Effects of Mutations on a Minibinder Directed at a Thioesterase Domain-Containing Protein

The target was a thioesterase domain-containing protein from Alphaproteobacteria.

Target sequence: MAGDWSLQPGNVPWGNRLGLELVSVGGGLSSLRLGWRQELADEEETLATGVLTSLIDQACGVAVMSRLGRRLAISTLNLKVDHLRSAEARCSATAWAHCYDAIEHRAFVRTEVWDTDPSRLIATSQGVFSINRAVGR

Starting binder sequence: MLGLMFFYKRVGDTLHVFLIYKGELYELDVDVSSLDPEEDEEKLEAFEDRIYDKALEMLEKGEDPKALSKTISPN

Folding the sequences together gives this model.
């Protein structure tokens, strides 16, 4: 039986190394890839919904960092994920994130996620992040 | 332009640290269960600064800062 990824979205095992790969970063944009592994998949061998949420959350953080500076402490205030369709079995997922605005101490990010073809999305999201501390060194 | 980028994100008892150095992403998780999220903000900031300094030192030596997850603590 595949790992128990049916728990609450915020209950994804952060202690497990996800193995995120940086695809690109800069100018308020980021792209991360998460390689498929059996321990991250459900019974249908597709990446679990909670794992995809973790990928999205991290891509958002990197996008905020790439827009606002070199060193940030941030918190996720909210993250709405729309799951459009299931990923293909045994396929990695790629997230693209855009921090499109920052007002006062909040940053606003949108994402798109795909498995094999960026024109066929498996998820999209909108998130708001608080900027708890920014250190400019 | 951006040679080193860091961000910290606390989720419960874990501080997630992500950094990008020379185009590579490094990630580590550090136990912060000893720090109260409301009462120990100053201690958390000091700990974040220590992580930054140690990780940068390791990266400059060609070492993987993930090893810090086992050795570094808030005190």
């Amino acid at each position: 039986m595949a790992g128990d990824w049916s728990l609450q979205p915020g209950n994804v095992p952060w202690g497990n190394r996800l193995g995120l790969e940086l695809v690109s970063v800069g100018g308020g944009l980021s792209s991360l890839r998460l390689g498929w592994r059996q321990e991250l998949a459900d019974e249908e061998e597709t990446l679990a919904t909670g794992v995809l949420t973790s990928l999205i959350d991290q891509a958002c953080g990197v996008a905020v960092m790439s827009r606002l500076g070199r060193r940030l402490a941030i918190s996720t205030l909210n993250l709405k994920v729309d799951h459009l369709r299931s990923a293909e079995a045994r396929c990695s997922a790629t997230a693209w994130a855009h921090c499109y605005d920052a007002i006062e101490h909040r940053a606003f990010v949108r994402t798109e996620v795909w498995d094999t073809d960026p024109s066929r999305l498996i998820a999209t999201s909108q998130g708001v992040f608080s900027i708890n501390r920014a250190v400019g060194r | 332009m951006l040679g080193l980028m860091f961000f910290y994100k606390r989720v419960g008892d874990t501080l997630h640290v992500f950094l990008i150095y020379k185009g590579e992403l490094y990630e580590l998780d550090v136990d912060v269960s000893s720090l109260d999220p409301e009462e120990d903000e100053e201690k958390l900031e000091a700990f974040e600064d220590r992580i930054y300094d140690k990780a940068l030192e390791m990266l400059e030596k060609g070492e993987d800062p993930k090893a810090l997850s086992k050795t570094i603590s808030p005190n």

All structures and binding effects described here were predicted by computation, and none was measured in a laboratory.

1. The first mutant carried Asp29→Asn in the binder's third strand, where the aspartate grazed target Trp14 and Gly15. It was predicted to bind about as well as the starting design, which remained the reference, the best design so far. Asn29 formed a hydrogen bond to the backbone of target Trp14, apparently with little net benefit.

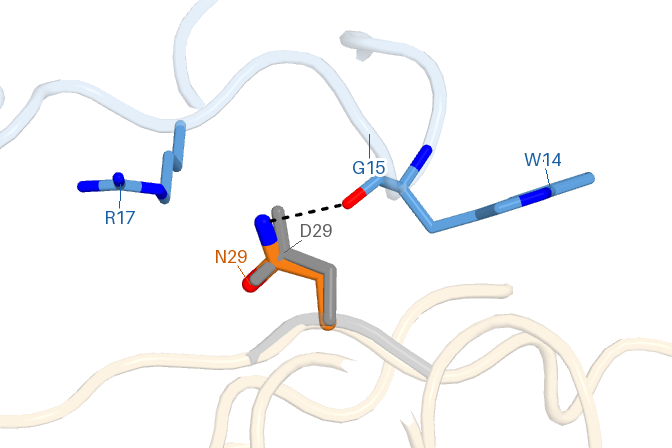
Asp29→Asn beside target Trp14, Gly15 and Arg17, with the old side chain in gray, the new one in orange and target residues in blue. The close-ups each come from a single predicted structure, whose polar contacts are dashed; the text goes by what most predictions agree on, which may be fewer bonds.

2. Lys66→Glu altered the binder's second helix, where the lysine lay close to the like charge of target Arg17. The predicted result was an improvement in binding, and the mutant became the reference. Glu66 formed a salt bridge with Arg17, suggesting that repulsion had given way to attraction. Binder Glu27 also gained contact with Arg17 and hydrogen bonds to the backbone of target Leu18 and Gly19, while binder His16 parted from target Trp14.

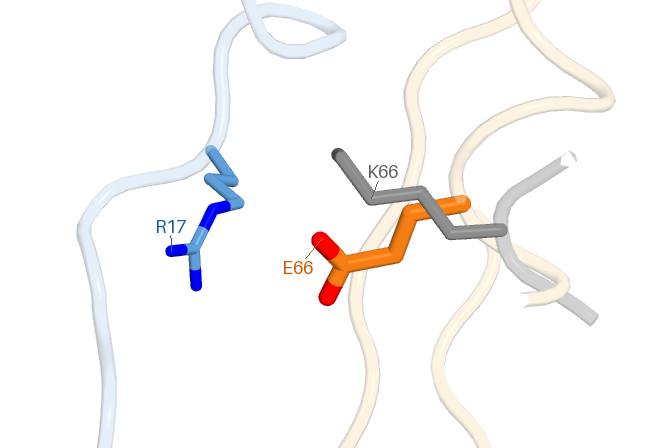
Lys66→Glu beside target Arg17.

3. Gly23→His changed a binder loop residue that only brushed target Leu22. This made no appreciable difference to predicted complex formation, and the reference was retained. The histidine touched Leu22 just as lightly, so the added side chain probably had little to engage.

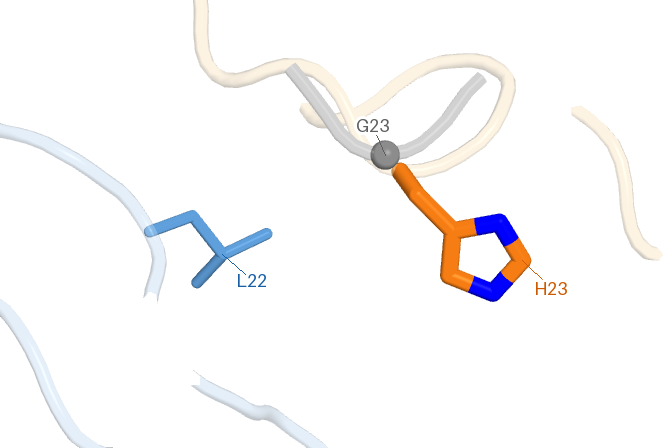
Gly23→His beside target Leu22.

4. Met5→Arg and Phe6→Tyr were combined in the binder's first strand. Met5 had rested against target Met65, while Phe6 lay against target Arg71 and shared backbone hydrogen bonds with target Arg70 and Leu72. The mutant was predicted to grip the target far less firmly than the reference, and it could not be placed reliably. A charge beside hydrophobic Met65 was a plausible cause, although the two mutations were not separated.

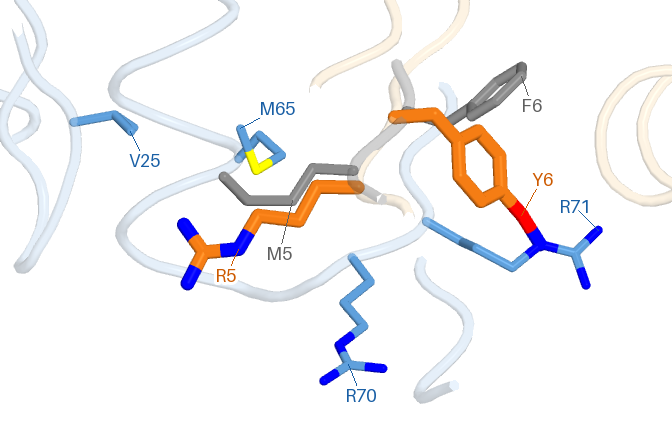
Met5→Arg and Phe6→Tyr with target Val25, Met65, Arg70 and Arg71.

5. Lys70→Phe replaced a residue of the binder's second helix that had no persistent contact with the target. The computed outcome was a strongly destabilized complex. Phe70 likewise found no lasting partner, but binder Phe6, Asp29 and Asp49 lost their respective interactions with target Arg71, Asn16 and Arg133. Contacts at the mutated position did not explain the result.

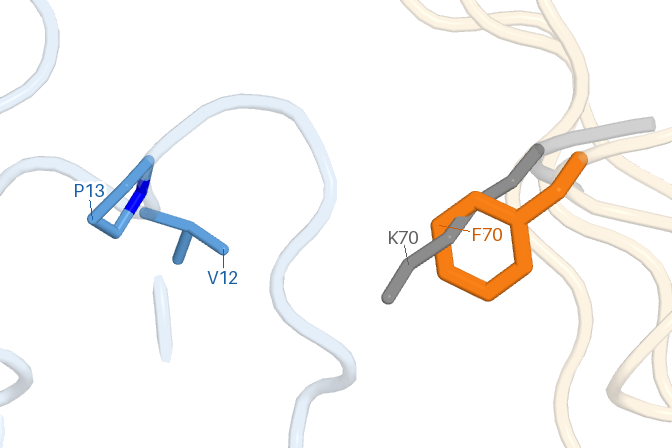
Lys70→Phe with target Val12 and Pro13.

6. Glu27→Trp in the binder's third strand was paired with Glu48→Asp in its first helix. Glu27 had nestled against the target loop from Arg17 to Leu20, hydrogen bonding to the backbone of Leu18, Gly19 and Leu20, and Glu48 had formed a salt bridge with target Arg133. The pair was notable for severely impairing predicted binding. No dependable arrangement of the complex emerged. Tryptophan presumably could not reproduce the loop hydrogen bonds, but the shorter acid at position 48 may also have contributed.

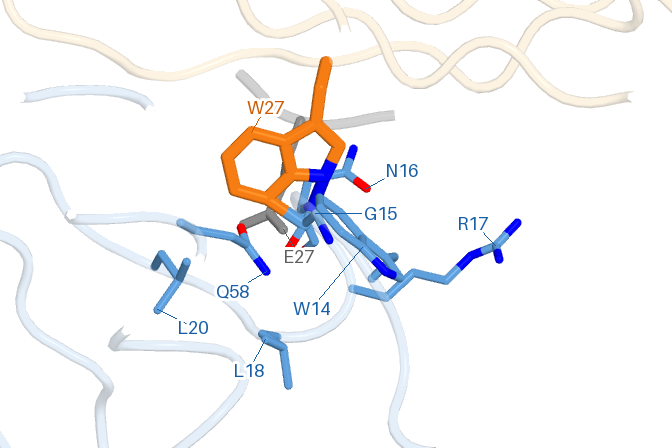
Glu27→Trp with target Trp14 through Leu18, Leu20 and Gln58.

7. Leu4→Gln and Glu27→Arg replaced a binder loop residue that grazed target Arg70 and the glutamate that held the target loop. This mutant was predicted to bind worse than the reference. Gln4 made no stable contact, Arg27 lay against target Gly15 without the former hydrogen bonds, and binder Asp29 left target Asn16. The loss of a carboxylate suited to backbone amides seemed the likelier cause, though neither mutation was tested alone.

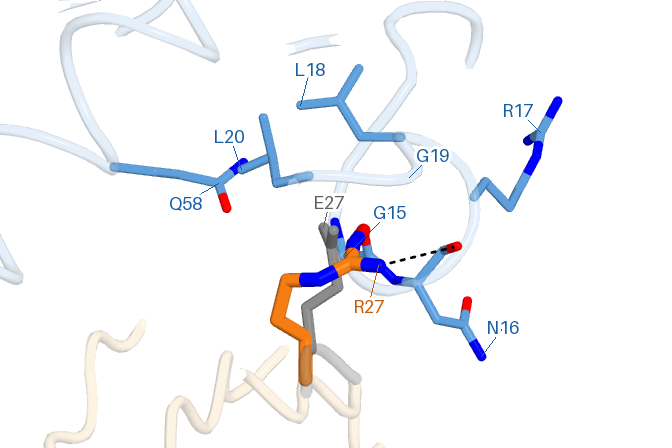
Glu27→Arg with target Gly15 through Leu20 and Gln58.

8. Phe6→Ala removed the ring that lay against target Arg71, at a binder position whose backbone paired with target Arg70 and Leu72. The modelled result was a large improvement in binding, and this mutant became the reference. Ala6 kept only the backbone pairing with Leu72. Binder Ile20 shifted from target Val25 to Val62, and binder Asp29 lost contact with target Asn16. The contacts offered no clear explanation, but the ring may have hindered the strand from settling against the target.

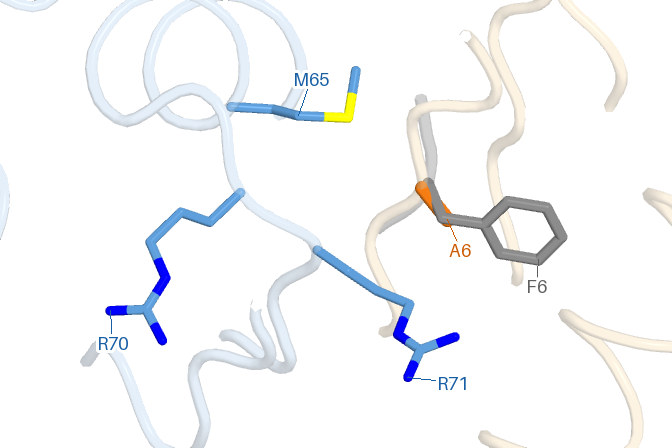
Phe6→Ala with target Met65, Arg70 and Arg71.

9. Glu27→Asp shortened the binder side chain that formed a salt bridge with target Arg17 and hydrogen bonds to the adjoining backbone. The predicted consequence for complex formation was a loss. Asp27 gave up those interactions and merely brushed target Gln58. Since the charge was preserved, the position appeared to need the reach of glutamate as well.

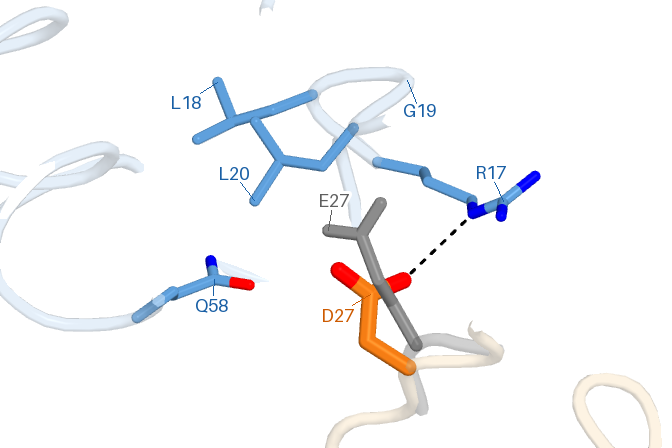
Glu27→Asp with target Arg17, Leu18, Gly19, Leu20 and Gln58.

10. Leu25→Met in the binder's third strand accompanied Tyr52→Glu in its first helix. Leu25 had touched target Leu20, and Tyr52 had lain against target Arg71 and Arg137. The mutant was computed to hold the target far less firmly than the reference. Nevertheless, Met25 additionally reached target Leu32 and Val62, and Glu52 formed salt bridges with target Arg70 and Arg71. Further contacts appeared elsewhere, although binder Asp49 lost its bridge to target Arg133. The largely richer contacts did not account for the outcome, which could not be assigned to either mutation.

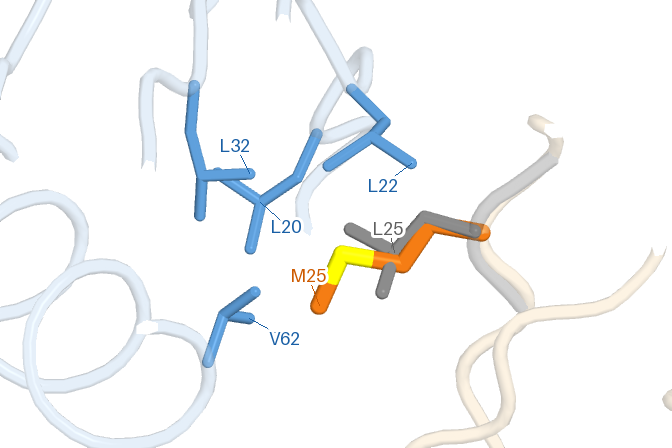
Leu25→Met with target Leu20, Leu22, Leu32 and Val62.

11. Phe7→Leu and Phe18→Ile replaced aromatic residues in the binder's first and second strands. Phe7 had occupied a hydrophobic patch formed by target Gly61, Val62, Met65, Leu72 and Ile74, while Phe18 rested on target Gln58. Together they were predicted to stabilize the complex, and both were carried into the new reference. The smaller side chains kept the same partners. Binder Met5 gained contact with target Arg70, binder Ala6 paired with the backbone of that arginine, and binder Leu25 reached target Leu22, suggesting that less bulk allowed a closer fit.

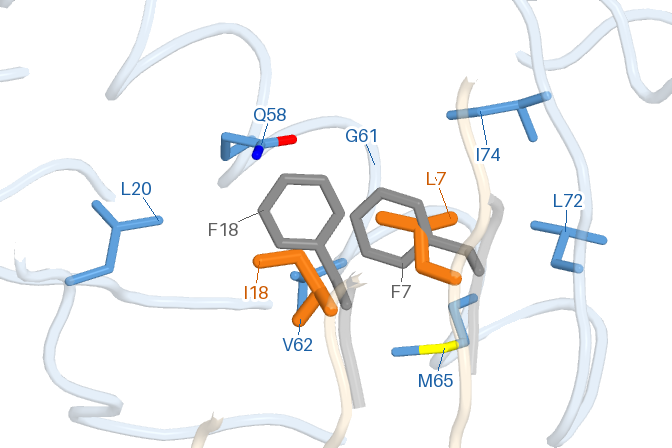
Phe7→Leu and Phe18→Ile with target Leu20, Gln58, Gly61, Val62, Met65, Leu72 and Ile74.

12. Leu7→Ile and Glu48→Arg changed the binder residues that occupied the hydrophobic patch and bridged to target Arg133, respectively. The combination merited attention because it impaired predicted binding. Ile7 no longer touched target Leu72, Arg48 lay against target Ala73, and neither it nor binder Asp49 bridged to Arg133. A poorer fit of the β-branched isoleucine, repulsion between the arginines, or both could have been responsible.

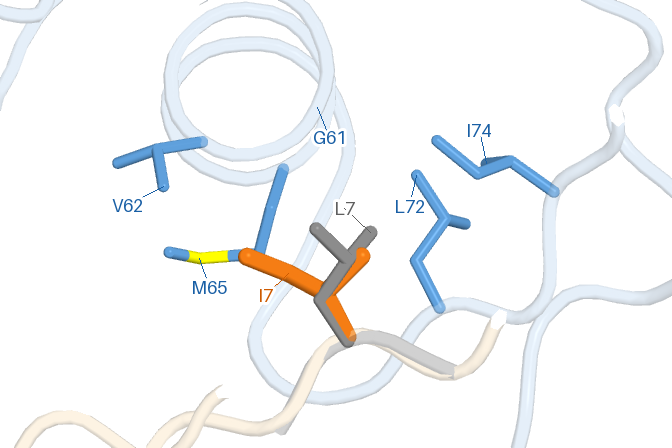
Leu7→Ile with target Gly61, Val62, Met65, Leu72 and Ile74.

13. Asp49→Glu lengthened an acid in the binder's first helix that formed salt bridges with target Arg71 and Arg133. The mutant was expected to bind about as well as the reference, which was kept. Glu49 made only glancing contact with target Arg71 and Val135. Negative charge near the arginines may therefore have mattered more than the particular salt bridges.

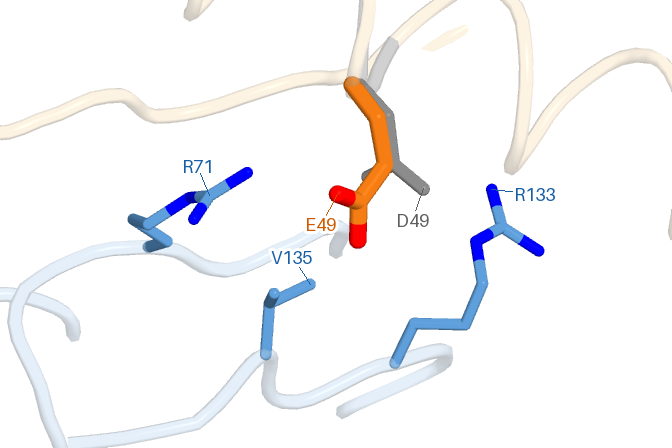
Asp49→Glu with target Arg71, Arg133 and Val135.

14. Glu27→Lys reversed the charge of the binder residue that engaged target Arg17 and the backbone from Leu18 to Leu20. The predicted result was a large loss of binding, and no reliable bound structure was obtained. Lysine cannot accept hydrogen bonds from backbone amides and would probably be repelled by Arg17, consistent with the decline in every other mutant lacking Glu27.

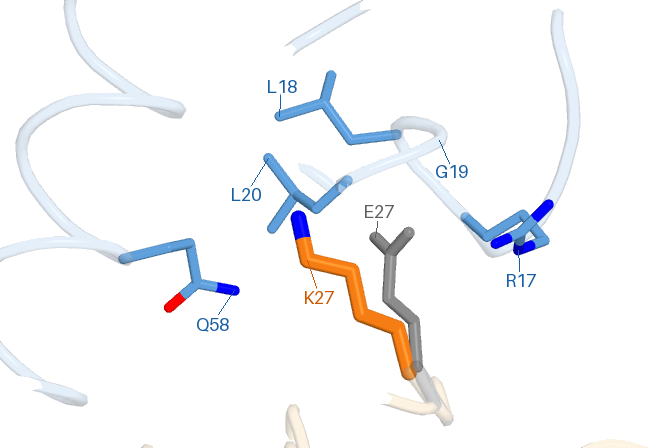
Glu27→Lys overlaid on the reference pose, with target Arg17, Leu18, Gly19, Leu20 and Gln58.

15. Leu7→Phe restored the original residue where the binder's leucine met target Gly61, Val62, Met65, Leu72 and Ile74. The computed effect on complex formation was a loss. Phe7 kept all those partners and added target Gln58, so the patch seemed to reward fit over size. Because binder Ile18 was unchanged, this comparison isolated a benefit of Leu7, while the contribution of Phe18→Ile remained unknown.

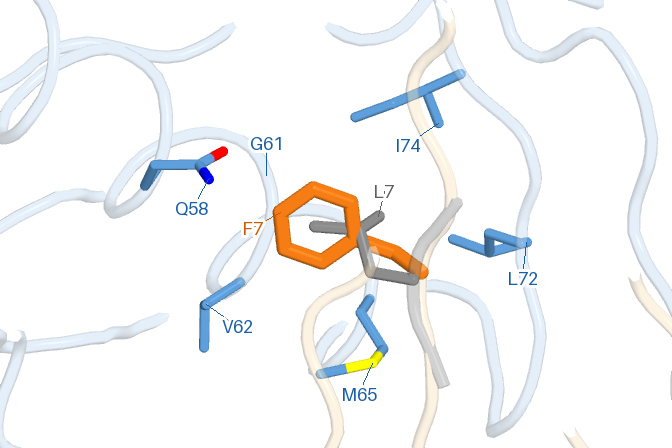
Leu7→Phe with target Gln58, Gly61, Val62, Met65, Leu72 and Ile74.

16. Asp49→Gln neutralized the binder acid that bridged to target Arg71 and Arg133. It yielded a binder predicted to grip far less firmly than the reference, with no well-defined placement on the target. Glutamate, which is nearly the same size as glutamine, had been tolerated here, so the missing charge was the most likely cause.

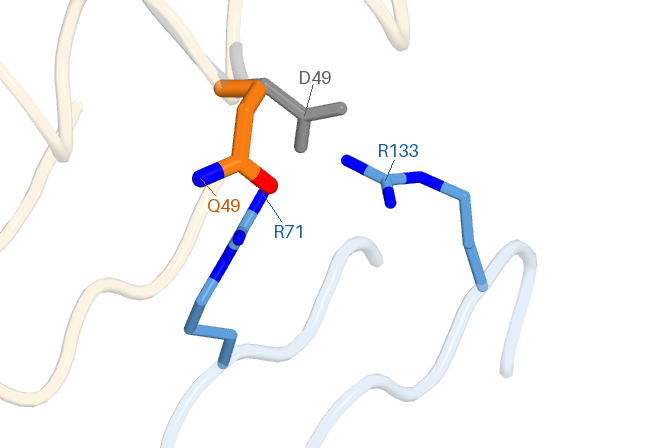
Asp49→Gln overlaid on the reference pose, with target Arg71 and Arg133.

17. Ala6→Phe returned the ring to a binder position that engaged target Arg70 and Leu72 through its backbone alone. The modelled outcome was a less stable complex. Phe6 preserved the backbone pairing and again lay against target Arg71, but binder Asp49 lost its salt bridge with target Arg133. The result agreed with the earlier preference for alanine and suggested that bulk beside Arg71 disturbed the surrounding fit.

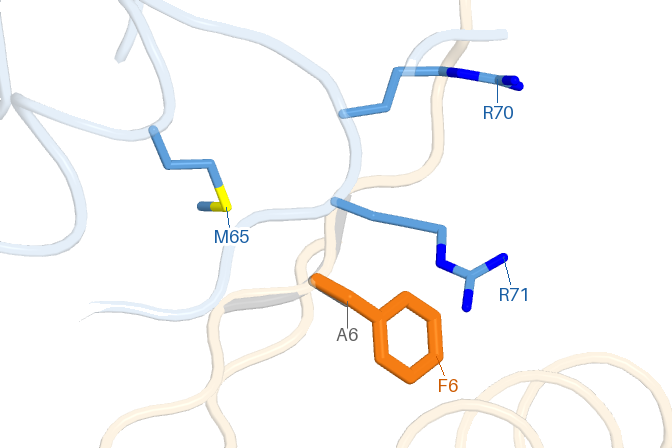
Ala6→Phe with target Met65, Arg70 and Arg71.

18. Glu48→Val replaced the binder glutamate that formed a salt bridge with target Arg133. The mutation was of interest because it greatly impaired predicted binding, leaving the position of the binder uncertain. Loss of the bridge probably contributed, but the mutant containing Arg48 had also lacked it and suffered less. The poor compatibility of valine with helices may have added to the penalty.

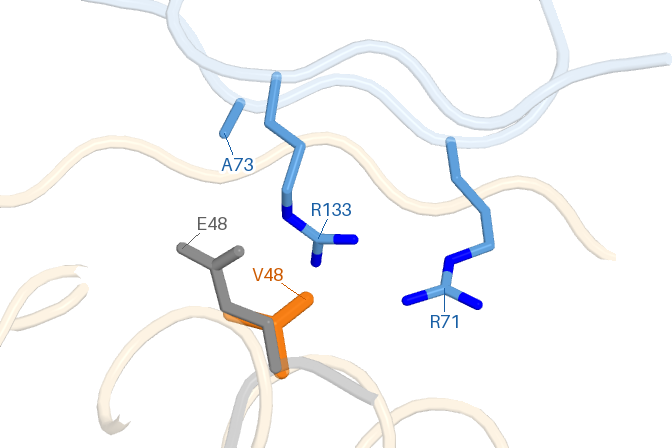
Glu48→Val overlaid on the reference pose, with target Arg71, Ala73 and Arg133.

The best design overall was mutant 11, which carried Phe6→Ala, Phe7→Leu, Phe18→Ile and Lys66→Glu. It was predicted to bind far better than the starting design, and its interface was modelled with confidence.

Final binder sequence: MLGLMALYKRVGDTLHVILIYKGELYELDVDVSSLDPEEDEEKLEAFEDRIYDKALEMLEKGEDPEALSKTISPN

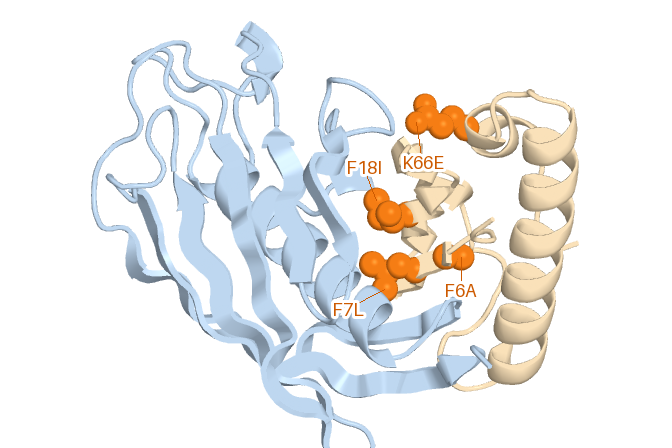
The final complex, with the target in pale blue, the binder in pale orange and the side chains that differ from the start as orange spheres.

Taken together, the predictions favored a binder whose first strand paired, through the backbone of Ala6 and Tyr8, with target Arg70, Leu72 and Ile74. Alanine suited binder position 6 and leucine suited position 7, over the hydrophobic patch around target Val62 and Met65, whereas phenylalanine was disfavored at both. Binder Met5, Ile18, Ile20, Leu25 and Tyr52 supplied further packing, and Lys9 bridged to target Asp57, although their individual requirements were not established.

Around this core, the predictions favored acidic binder residues facing the target's arginines. Position 27 called for both the charge and the length of glutamate to hold the target loop from Arg17 to Leu20, and glutamate at position 66 complemented the same arginine. Near target Arg71 and Arg133, the models preferred glutamate at binder position 48 and accepted either acid at position 49. They argued against neutralizing or reversing these charges, against phenylalanine at binder position 70, and against taking additional contacts as evidence of a better design.